# Design review: a minibinder for a Bacteroidota protein tyrosine phosphatase

A phenylalanine, the second of an adjacent pair on a target helix, anchors a nonpolar patch on this protein tyrosine phosphatase from Bacteroidota. Charged residues border the patch, and the target's C-terminal tail runs alongside. The binder is a helical miniprotein of 70 residues.

Target sequence: MKKILVLCTGNACRSQMAEAYLRFFTQGKAEVYSAGINPHAVHPLAISVMREDNIDISNAYSKSVAEFSGENFDYLITVCAHAEEKKPADISAELFYHYDIPDPEEAVEMKVEEPFSVFSNTRELIKREMLRFIGKHVELTITSEASEM

Starting binder: MTLAEVSNKYIRYLGGDEGKEIVAIIKMIIKDVKDFEEFKEDVKMLVKNFSEKLEEYLEDFYEAYKKSKQ

Predicted structure:
């Protein structure tokens, strides 16, 4: 069973969305976690946009990457430049991947764009990238034919 | 057929958890595809042993989904 850690700065938006999509698309056949360099509360709009795609993350919580100190992963995925720069040396992964996803909280703070749309666009980007990640890098045994008997 | 009917038909065909897993993935993917070829290719990325039978069901899923959005 593959073990995946998704890392961002806050563990409040992007990594929570990525964790949820990876967990969904793997259908429980991978262990998926997320963490933050400097965690803060899961953003209500992240919960709202995920609910629009029928994924409930209302019970998700932000956690420090330090909680995974000394653990080994098959894949470490960073979803922002800050997390890629600051990822801890004491978390081991067989392979490393980076996706530079725009920060939806920063865009909303600038009050230039409609907040729900910003978070929805971020969600769509993460959904697509996580689907592609699994298709390219995670060999799952999900079959299209009845086992026979 | 409605999307629910197509989904239930395929779940019964595969039996058990495998059918539910595949249908759940299909329903998540179909929301964001622009045409049938993209839909098929996205499902092929995640499903080992992609079969002609599954392709036939994807055609039914896609048509049922389009009707539900009209």
């Amino acid at each position: 069973m593959k073990k995946i850690l998704v890392l961002c700065t806050g563990n409040a938006c992007r990594s929570q969305m990525a964790e949820a999509y990876l967990r969904f698309f793997t259908q429980g056949k991978a262990e998926v976690y997320s963490a933050g360099i400097n965690p803060h509360a899961v953003h209500p709009l992240a919960i709202s946009v995920m609910r629009e795609d029928n994924i409930d993350i209302s019970n998700a919580y932000s956690k420090s990457v330090a909680e995974f100190s000394g653990e080994n992963f098959d894949y470490l995925i960073t979803v922002c430049a800050h997390a890629e720069e600051k990822k801890p040396a004491d978390i081991s992964a067989e392979l490393f991947y980076h996706y530079d996803i725009p920060d939806p909280e920063e865009a909303v703070e600038m009050k230039v764009e409609e907040p729900f749309s910003v978070f929805s666009n971020t969600r769509e980007l993460i959904k697509r990238e996580m689907l592609r990640f699994i298709g390219k890098h995670v060999e799952l045994t999900i079959t299209s034919e009845a086992s026979e008997m | 057929m409605t999307l629910a009917e197509v989904s239930n038909k395929y779940i019964r065909y595969l039996g058990g958890d495998e059918g539910k897993e595949i249908v759940a993935i299909i329903k998540m993917i179909i929301k964001d595809v622009k045409d049938f070829e993209e839909f098929k290719e996205d499902v092929k990325m995640l499903v080992k042993n992609f079969s002609e039978k599954l392709e036939e069901y994807l055609e039914d899923f896609y048509e049922a989904y389009k009707k539900s959005k009209q």

All structures and binding outcomes here come from computation, and none has been measured. Each candidate is compared with the parent, the best design up to that point. Substitutions always refer to the binder.

## 1. Y13P, M28F and D32Q

Together, Y13P, M28F and D32Q are predicted to be very harmful. In the parent, Met28 on helix 2 lies against target Phe24, Phe25, Asp53, Ile55 and Lys127, while Asp32 forms a salt bridge with that lysine. Tyr13 only grazes the target's tail. The candidate has no reliable pose, so the cause is uncertain: phenylalanine may crowd the patch, glutamine removes a charge, and proline could disrupt helix 1.

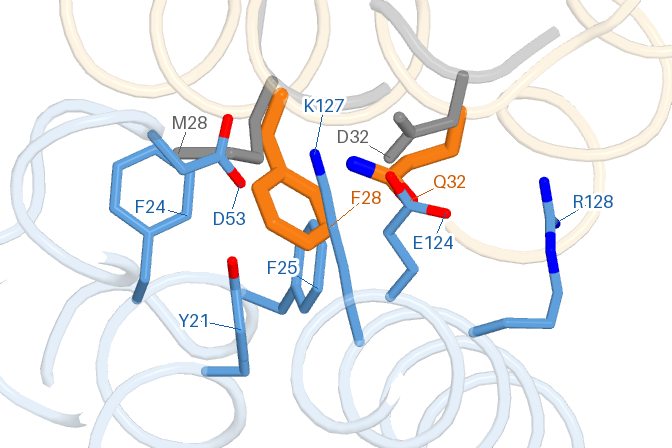
M28F and D32Q laid onto the parent's pose near target Phe24, Phe25 and Lys127, with old side chains gray, new ones orange and target residues blue. The close-ups each come from a single predicted structure, whose polar contacts are dashed; the discussion ignores those that don't recur across predictions.

## 2. D42K, L46Y and S51I

The combination D42K, L46Y and S51I is also predicted to do great harm. On the parent's helix 3, Asp42 pairs with target Arg128, and Leu46 rests on target Phe25, Leu131 and Ile134. Loop residue Ser51 hydrogen-bonds to target Glu145. No dependable complex emerges. Charge repulsion at position 42, excess bulk at 46 and a lost hydroxyl at 51 are all plausible causes.

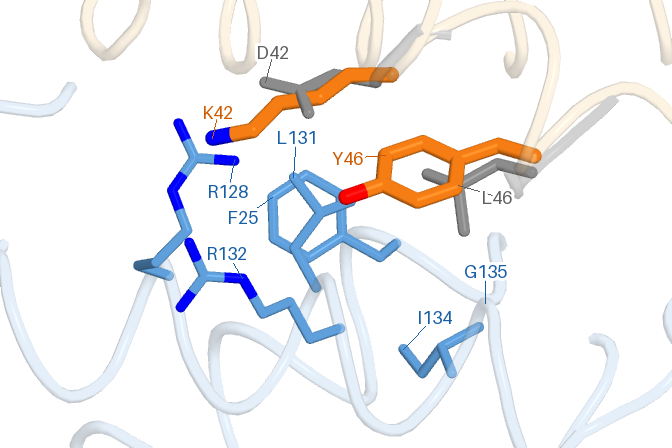
L46Y and D42K laid onto the parent's pose beside target Phe25, Arg128, Leu131 and Ile134.

## 3. L54I

L54I is predicted to be harmless but no improvement, and the parent stays. Leu54 on helix 4 touches target Ser144, whereas isoleucine finds no consistent partner. Binder Leu14 and Met45 also lose contact with target Glu145 and Leu131, respectively. The touch from helix 4 seems dispensable.

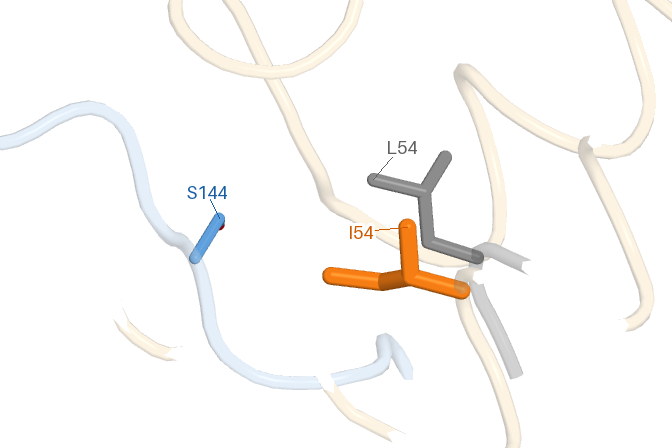
L54I next to target Ser144.

## 4. I25L, M28I and M45I

Making I25L, M28I and M45I together is predicted to be harmful. Leu25 retains the old contact with target Gln27 and reaches both phenylalanines, while Ile28 and Ile45 keep the methionines' partners. Despite some gains elsewhere, binder Glu21 loses its salt bridge to target Lys29, binder Ile29 leaves target Leu131, and binder Leu46 leaves target Ile134. The cost may lie in these indirect shifts, since the substituted positions reveal no obvious fault.

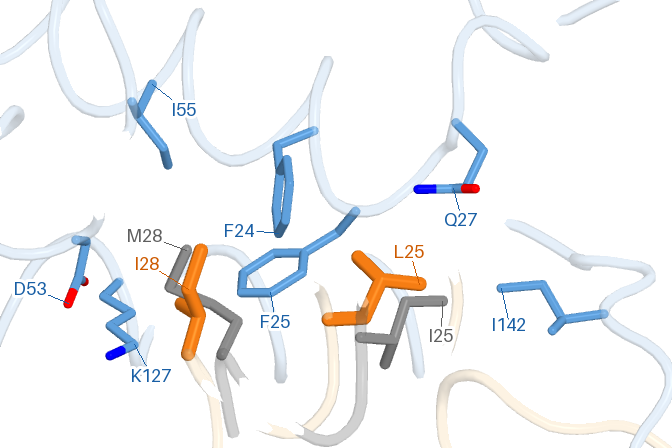
M28I and I25L among target Phe24, Phe25, Gln27 and Lys127.

## 5. K48L

With K48L the prediction is essentially unchanged, so this harmless substitution is not kept. Lys48, in the loop after helix 3, makes backbone hydrogen bonds with target Ile142 and Ser144. Leucine preserves the bond to Ile142, drops the other and leans on target Thr141. Main-chain pairing needs no particular side chain, which may explain the tolerance.

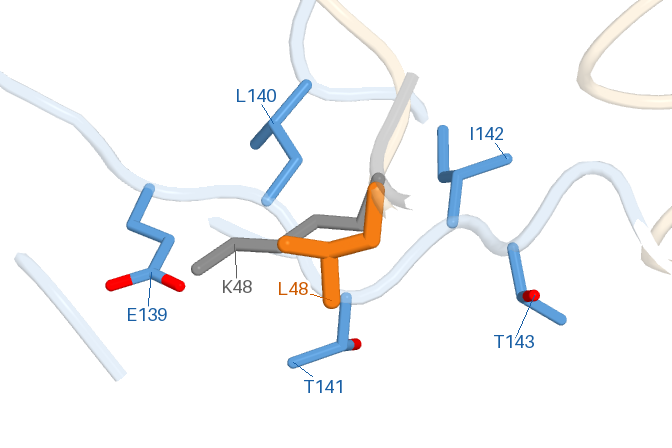
K48L along the target's tail from Glu139 to Thr143.

## 6. M28E, V47F and F50L

M28E, V47F and F50L are jointly predicted to be severely harmful. Glutamate puts a negative charge where Met28 meets the target's phenylalanines and acidic Asp53, a poor chemical match. In the binder's loop, Val47 contacts target Ser144 and Phe50 only brushes it, so replacing them might disturb the loop's own shape. The candidate cannot be placed with confidence, and these remain conjectures.

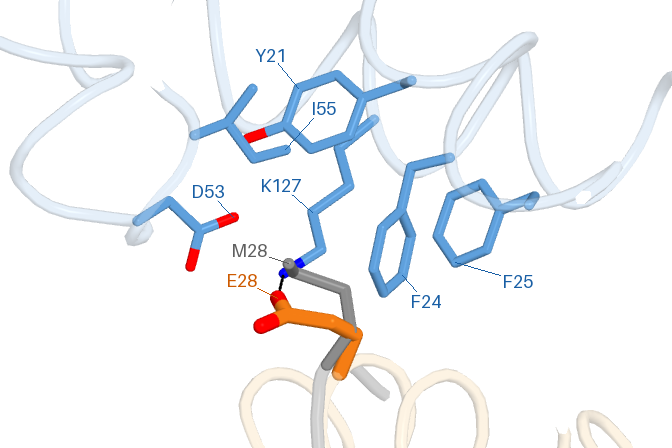
M28E near target Phe24, Phe25, Asp53 and Lys127.

## 7. Y10T, L14W and D42T

The set Y10T, L14W and D42T is predicted to be harmful. On helix 1, Thr10 loses tyrosine's faint contact with target Ser144. Trp14 extends leucine's packing from target Glu145 to Ser144 and hydrogen-bonds to the Glu145 backbone. Thr42 still touches target Leu131 but cannot form a salt bridge with Arg128, and binder Glu38 loses its bridge to that arginine too. Leaving the arginine unpaired may outweigh the gains along the tail.

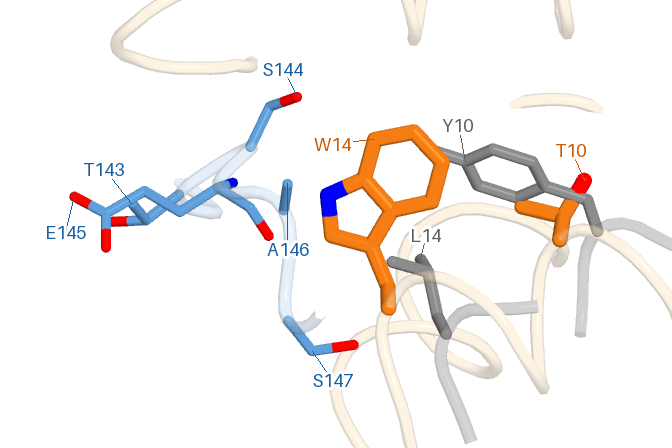
L14W and Y10T beside target Ser144, Glu145 and Ala146.

## 8. I22L, I25A and V47D

A candidate carrying I22L, I25A and V47D is predicted to suffer great harm. The parent's Ile22, Ile25 and Val47 pack against target Ile142, Gln27 and Ser144, respectively. Leucine is a conservative replacement, but alanine removes bulk and aspartate brings charge to a nonpolar position. With no trustworthy pose, the blame cannot be divided.

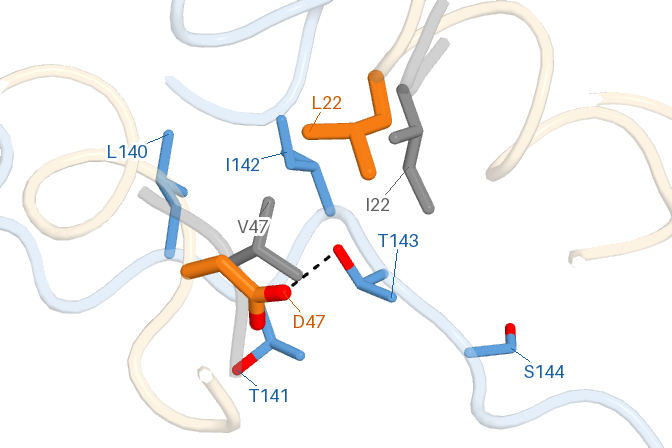
V47D and I22L near target Ile142, Thr143 and Ser144.

## 9. L46V

L46V is predicted to be helpful, and the candidate becomes the parent. Valine keeps leucine's contact with target Phe25 while giving up Leu131 and Ile134. Those losses do not explain a gain by themselves. A shorter side chain may let helix 3 settle more comfortably, which would be consistent with the poor showing of the candidate containing tyrosine here.

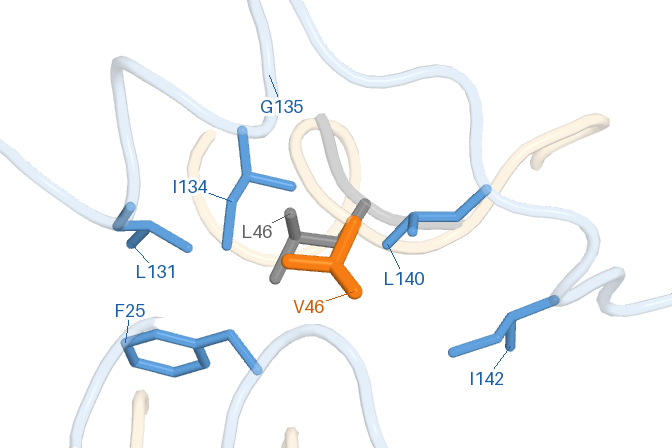
L46V with target Phe25, Leu131 and Ile134.

## 10. M28V, D32S and M45N

Combined, M28V, D32S and M45N are predicted to be helpful, and all three are carried forward. Val28 stays on target Phe24, Phe25 and Asp53 and retains the backbone hydrogen bond to Lys127, though it no longer packs against that lysine or Ile55.

Ser32 gives up aspartate's salt bridge to target Lys127, but also removes a negative charge from beside target Asp53. It hydrogen-bonds to target Glu124 and Lys127, and its backbone bonds to Arg128. Asn45 keeps methionine's contacts with target Leu131 and Gly135, leaves Arg132 and adds a backbone bond to Gly135. A hydroxyl that can donate and accept hydrogen bonds plausibly suits this mix of charges, although no substitution is isolated.

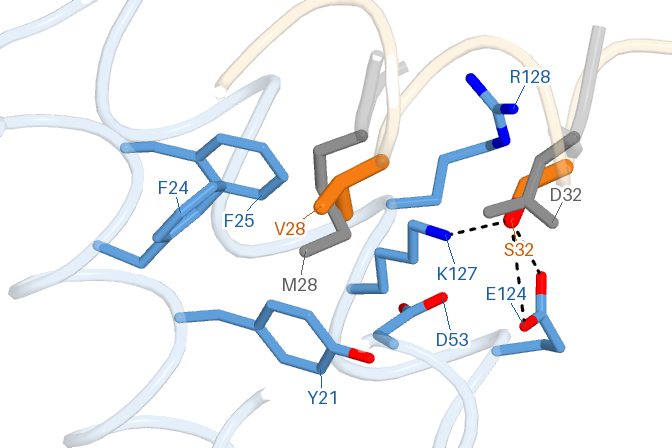
M28V and D32S among target Phe24, Phe25, Asp53, Glu124, Lys127 and Arg128.

## 11. E21I, I22L and I25Q

The helix 2 substitutions E21I, I22L and I25Q are predicted to be helpful as a group and give the new parent. Ile21 sacrifices glutamate's salt bridge to target Lys29, keeps Gln27 and reaches Ile142. Leu22 stays on that isoleucine but leaves target Ser144, and binder Glu18 now touches Ile142 as well.

Where Ile25 packed on target Phe25 and Gln27, Gln25 lies against Phe24 and Phe25 and hydrogen-bonds to their backbones. Binder Asn45 loses its recent backbone bond. The benefit may come from better cover for target Ile142 and from an amide that satisfies exposed main chain.

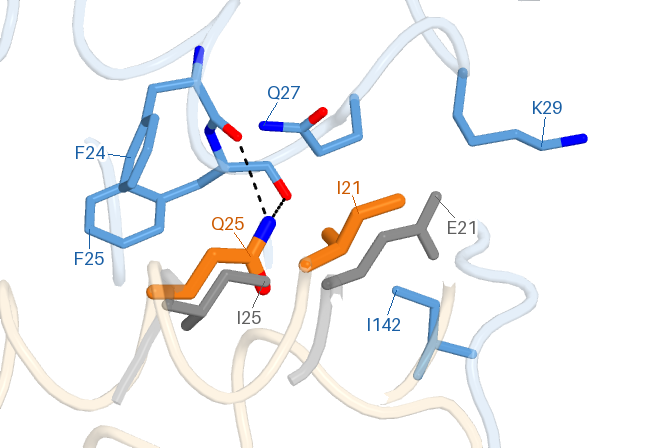
I25Q and E21I beside target Phe24, Phe25, Gln27, Lys29 and Ile142.

## 12. L22Q, K48M and L54I

Introducing L22Q, K48M and L54I is predicted to be harmless, with no gain to carry forward. Gln22 loses leucine's hold on target Ile142, and Ile54 again lacks a steady partner. Met48 trades lysine's backbone bond to target Ile142 and contact with Thr143 for packing on Lys29 and Ile142. Helix 1 also loses hydrogen bonds to the tail. Either methionine compensates, or these contacts contribute little.

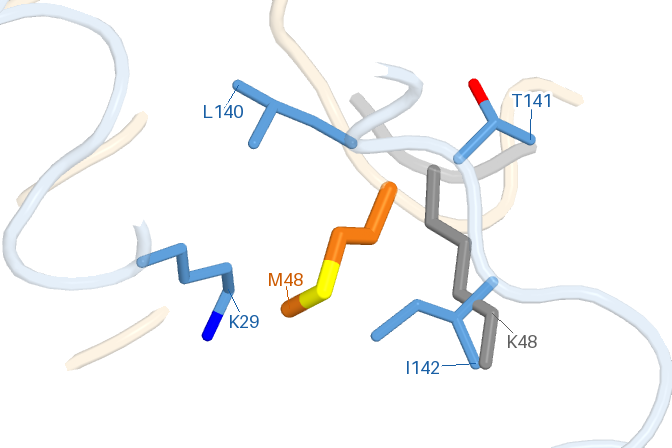
K48M near target Lys29 and Ile142, with the parent laid onto the candidate's pose.

## 13. L14M, E18R and K48R

L14M, E18R and K48R make no real difference to predicted binding, so the parent stands. Met14 adds target Ala146 to leucine's contacts. Arg18 exchanges packing on target Ile142 for a hydrogen bond to Thr143. Arg48 preserves the backbone pairing and bonds to the main chain of target Val138 and Thr141, but approaches the like-charged Lys29. Binder Ile21 also leaves target Ile142, so gains and losses may cancel.

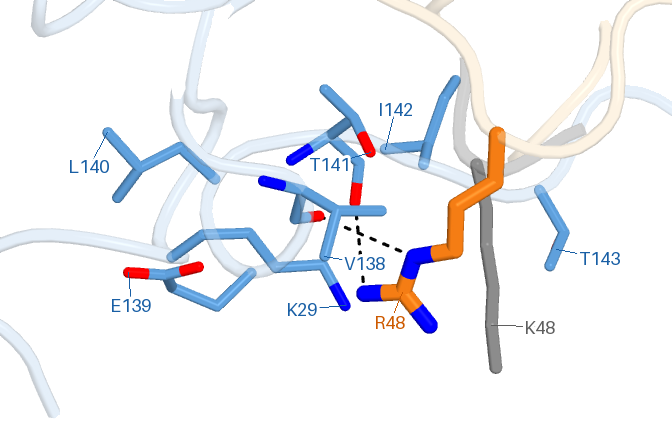
K48R among target Lys29, Val138, Thr141, Ile142 and Thr143.

## 14. A24I

On its own, A24I is predicted to be very harmful. Ala24 on helix 2 scarcely reaches target Phe24, whereas isoleucine packs against it. That contact looks favorable and does not account for the outcome. One possibility is that the bulky, branched side chain prevents the helix from seating properly.

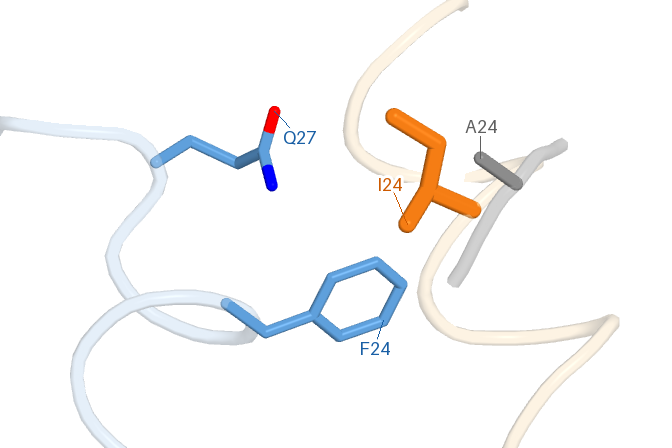
A24I beside target Phe24 and Gln27.

## 15. Y13I, D42Q and L54H

Great harm is predicted for Y13I, D42Q and L54H together. Tyr13 packs on target Glu145 and Ala146 and hydrogen-bonds to the latter's backbone; isoleucine loses that bond and shifts to Ala146 and Ser147. Gln42 gives up the salt bridge and hardly reaches target Arg128 or Leu131, while His54 only skims target Ser144. Position 42 is a reasonable suspect, since contacts from positions 13 and 54 were lost without penalty in candidate 12.

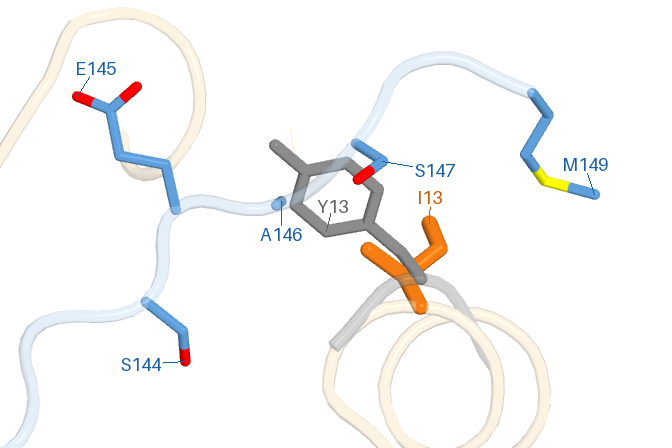
Y13I along target Glu145, Ala146 and Ser147.

## 16. L14Q, E38D and L54Q

L14Q, E38D and L54Q are predicted to be harmless overall, and the parent is retained. Both glutamines only graze the target's tail, where the leucines packed against Ser144. On helix 3, Asp38 loses glutamate's packing on target Arg128 but preserves the salt bridge, suggesting that charge matters more than length here.

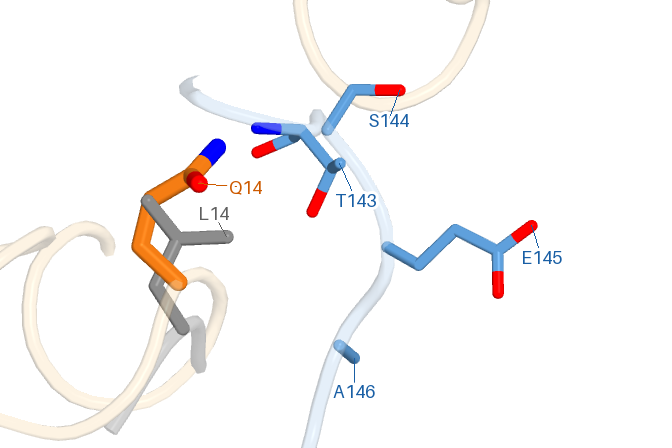
L14Q beside target Thr143, Ser144 and Glu145.

## The resulting design

Candidate 11 is the best overall, carrying E21I, I22L, I25Q, M28V, D32S, M45N and L46V. It is predicted to bind far better than the starting design, with a confidently modelled interface.

Final binder: MTLAEVSNKYIRYLGGDEGKILVAQIKVIIKSVKDFEEFKEDVKNVVKNFSEKLEEYLEDFYEAYKKSKQ

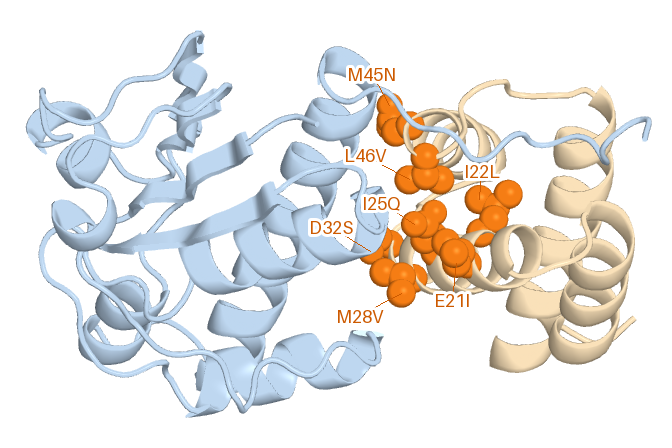
The whole final complex, with the target pale blue, the binder pale orange and side chains that differ from the start as orange spheres.

## What the predictions favor

Around target Phe24 and Phe25, the predictions favor compact binder side chains: alanine at 24, valine at 28 and valine at 46. Only positions 24 and 46 have support from single substitutions. Glutamine at 25 adds hydrogen bonds to the target's backbone, and Ile29 spans target Phe25 and Leu131.

At the charged border, they favor serine at binder position 32, between target Glu124 and Lys127, and acids at 38 and 42 facing target Arg128. Binder Lys31 pairs with target Asp53, though it was never varied.

Along the target's tail, the best design covers Ile142 with nonpolar residues at 21 and 22 and makes main-chain hydrogen bonds through loop positions 48, 49 and 51. Positions 14, 48 and 54 tolerate several side chains, with no predicted gain from those tried.

Avoid isoleucine at binder position 24. On the weaker evidence of combined substitutions, also avoid aromatic or acidic residues at 28 and 47, tyrosine at 46, replacement of Tyr13, and loss of the acid at 42, which is predicted to be harmful in every candidate that includes it.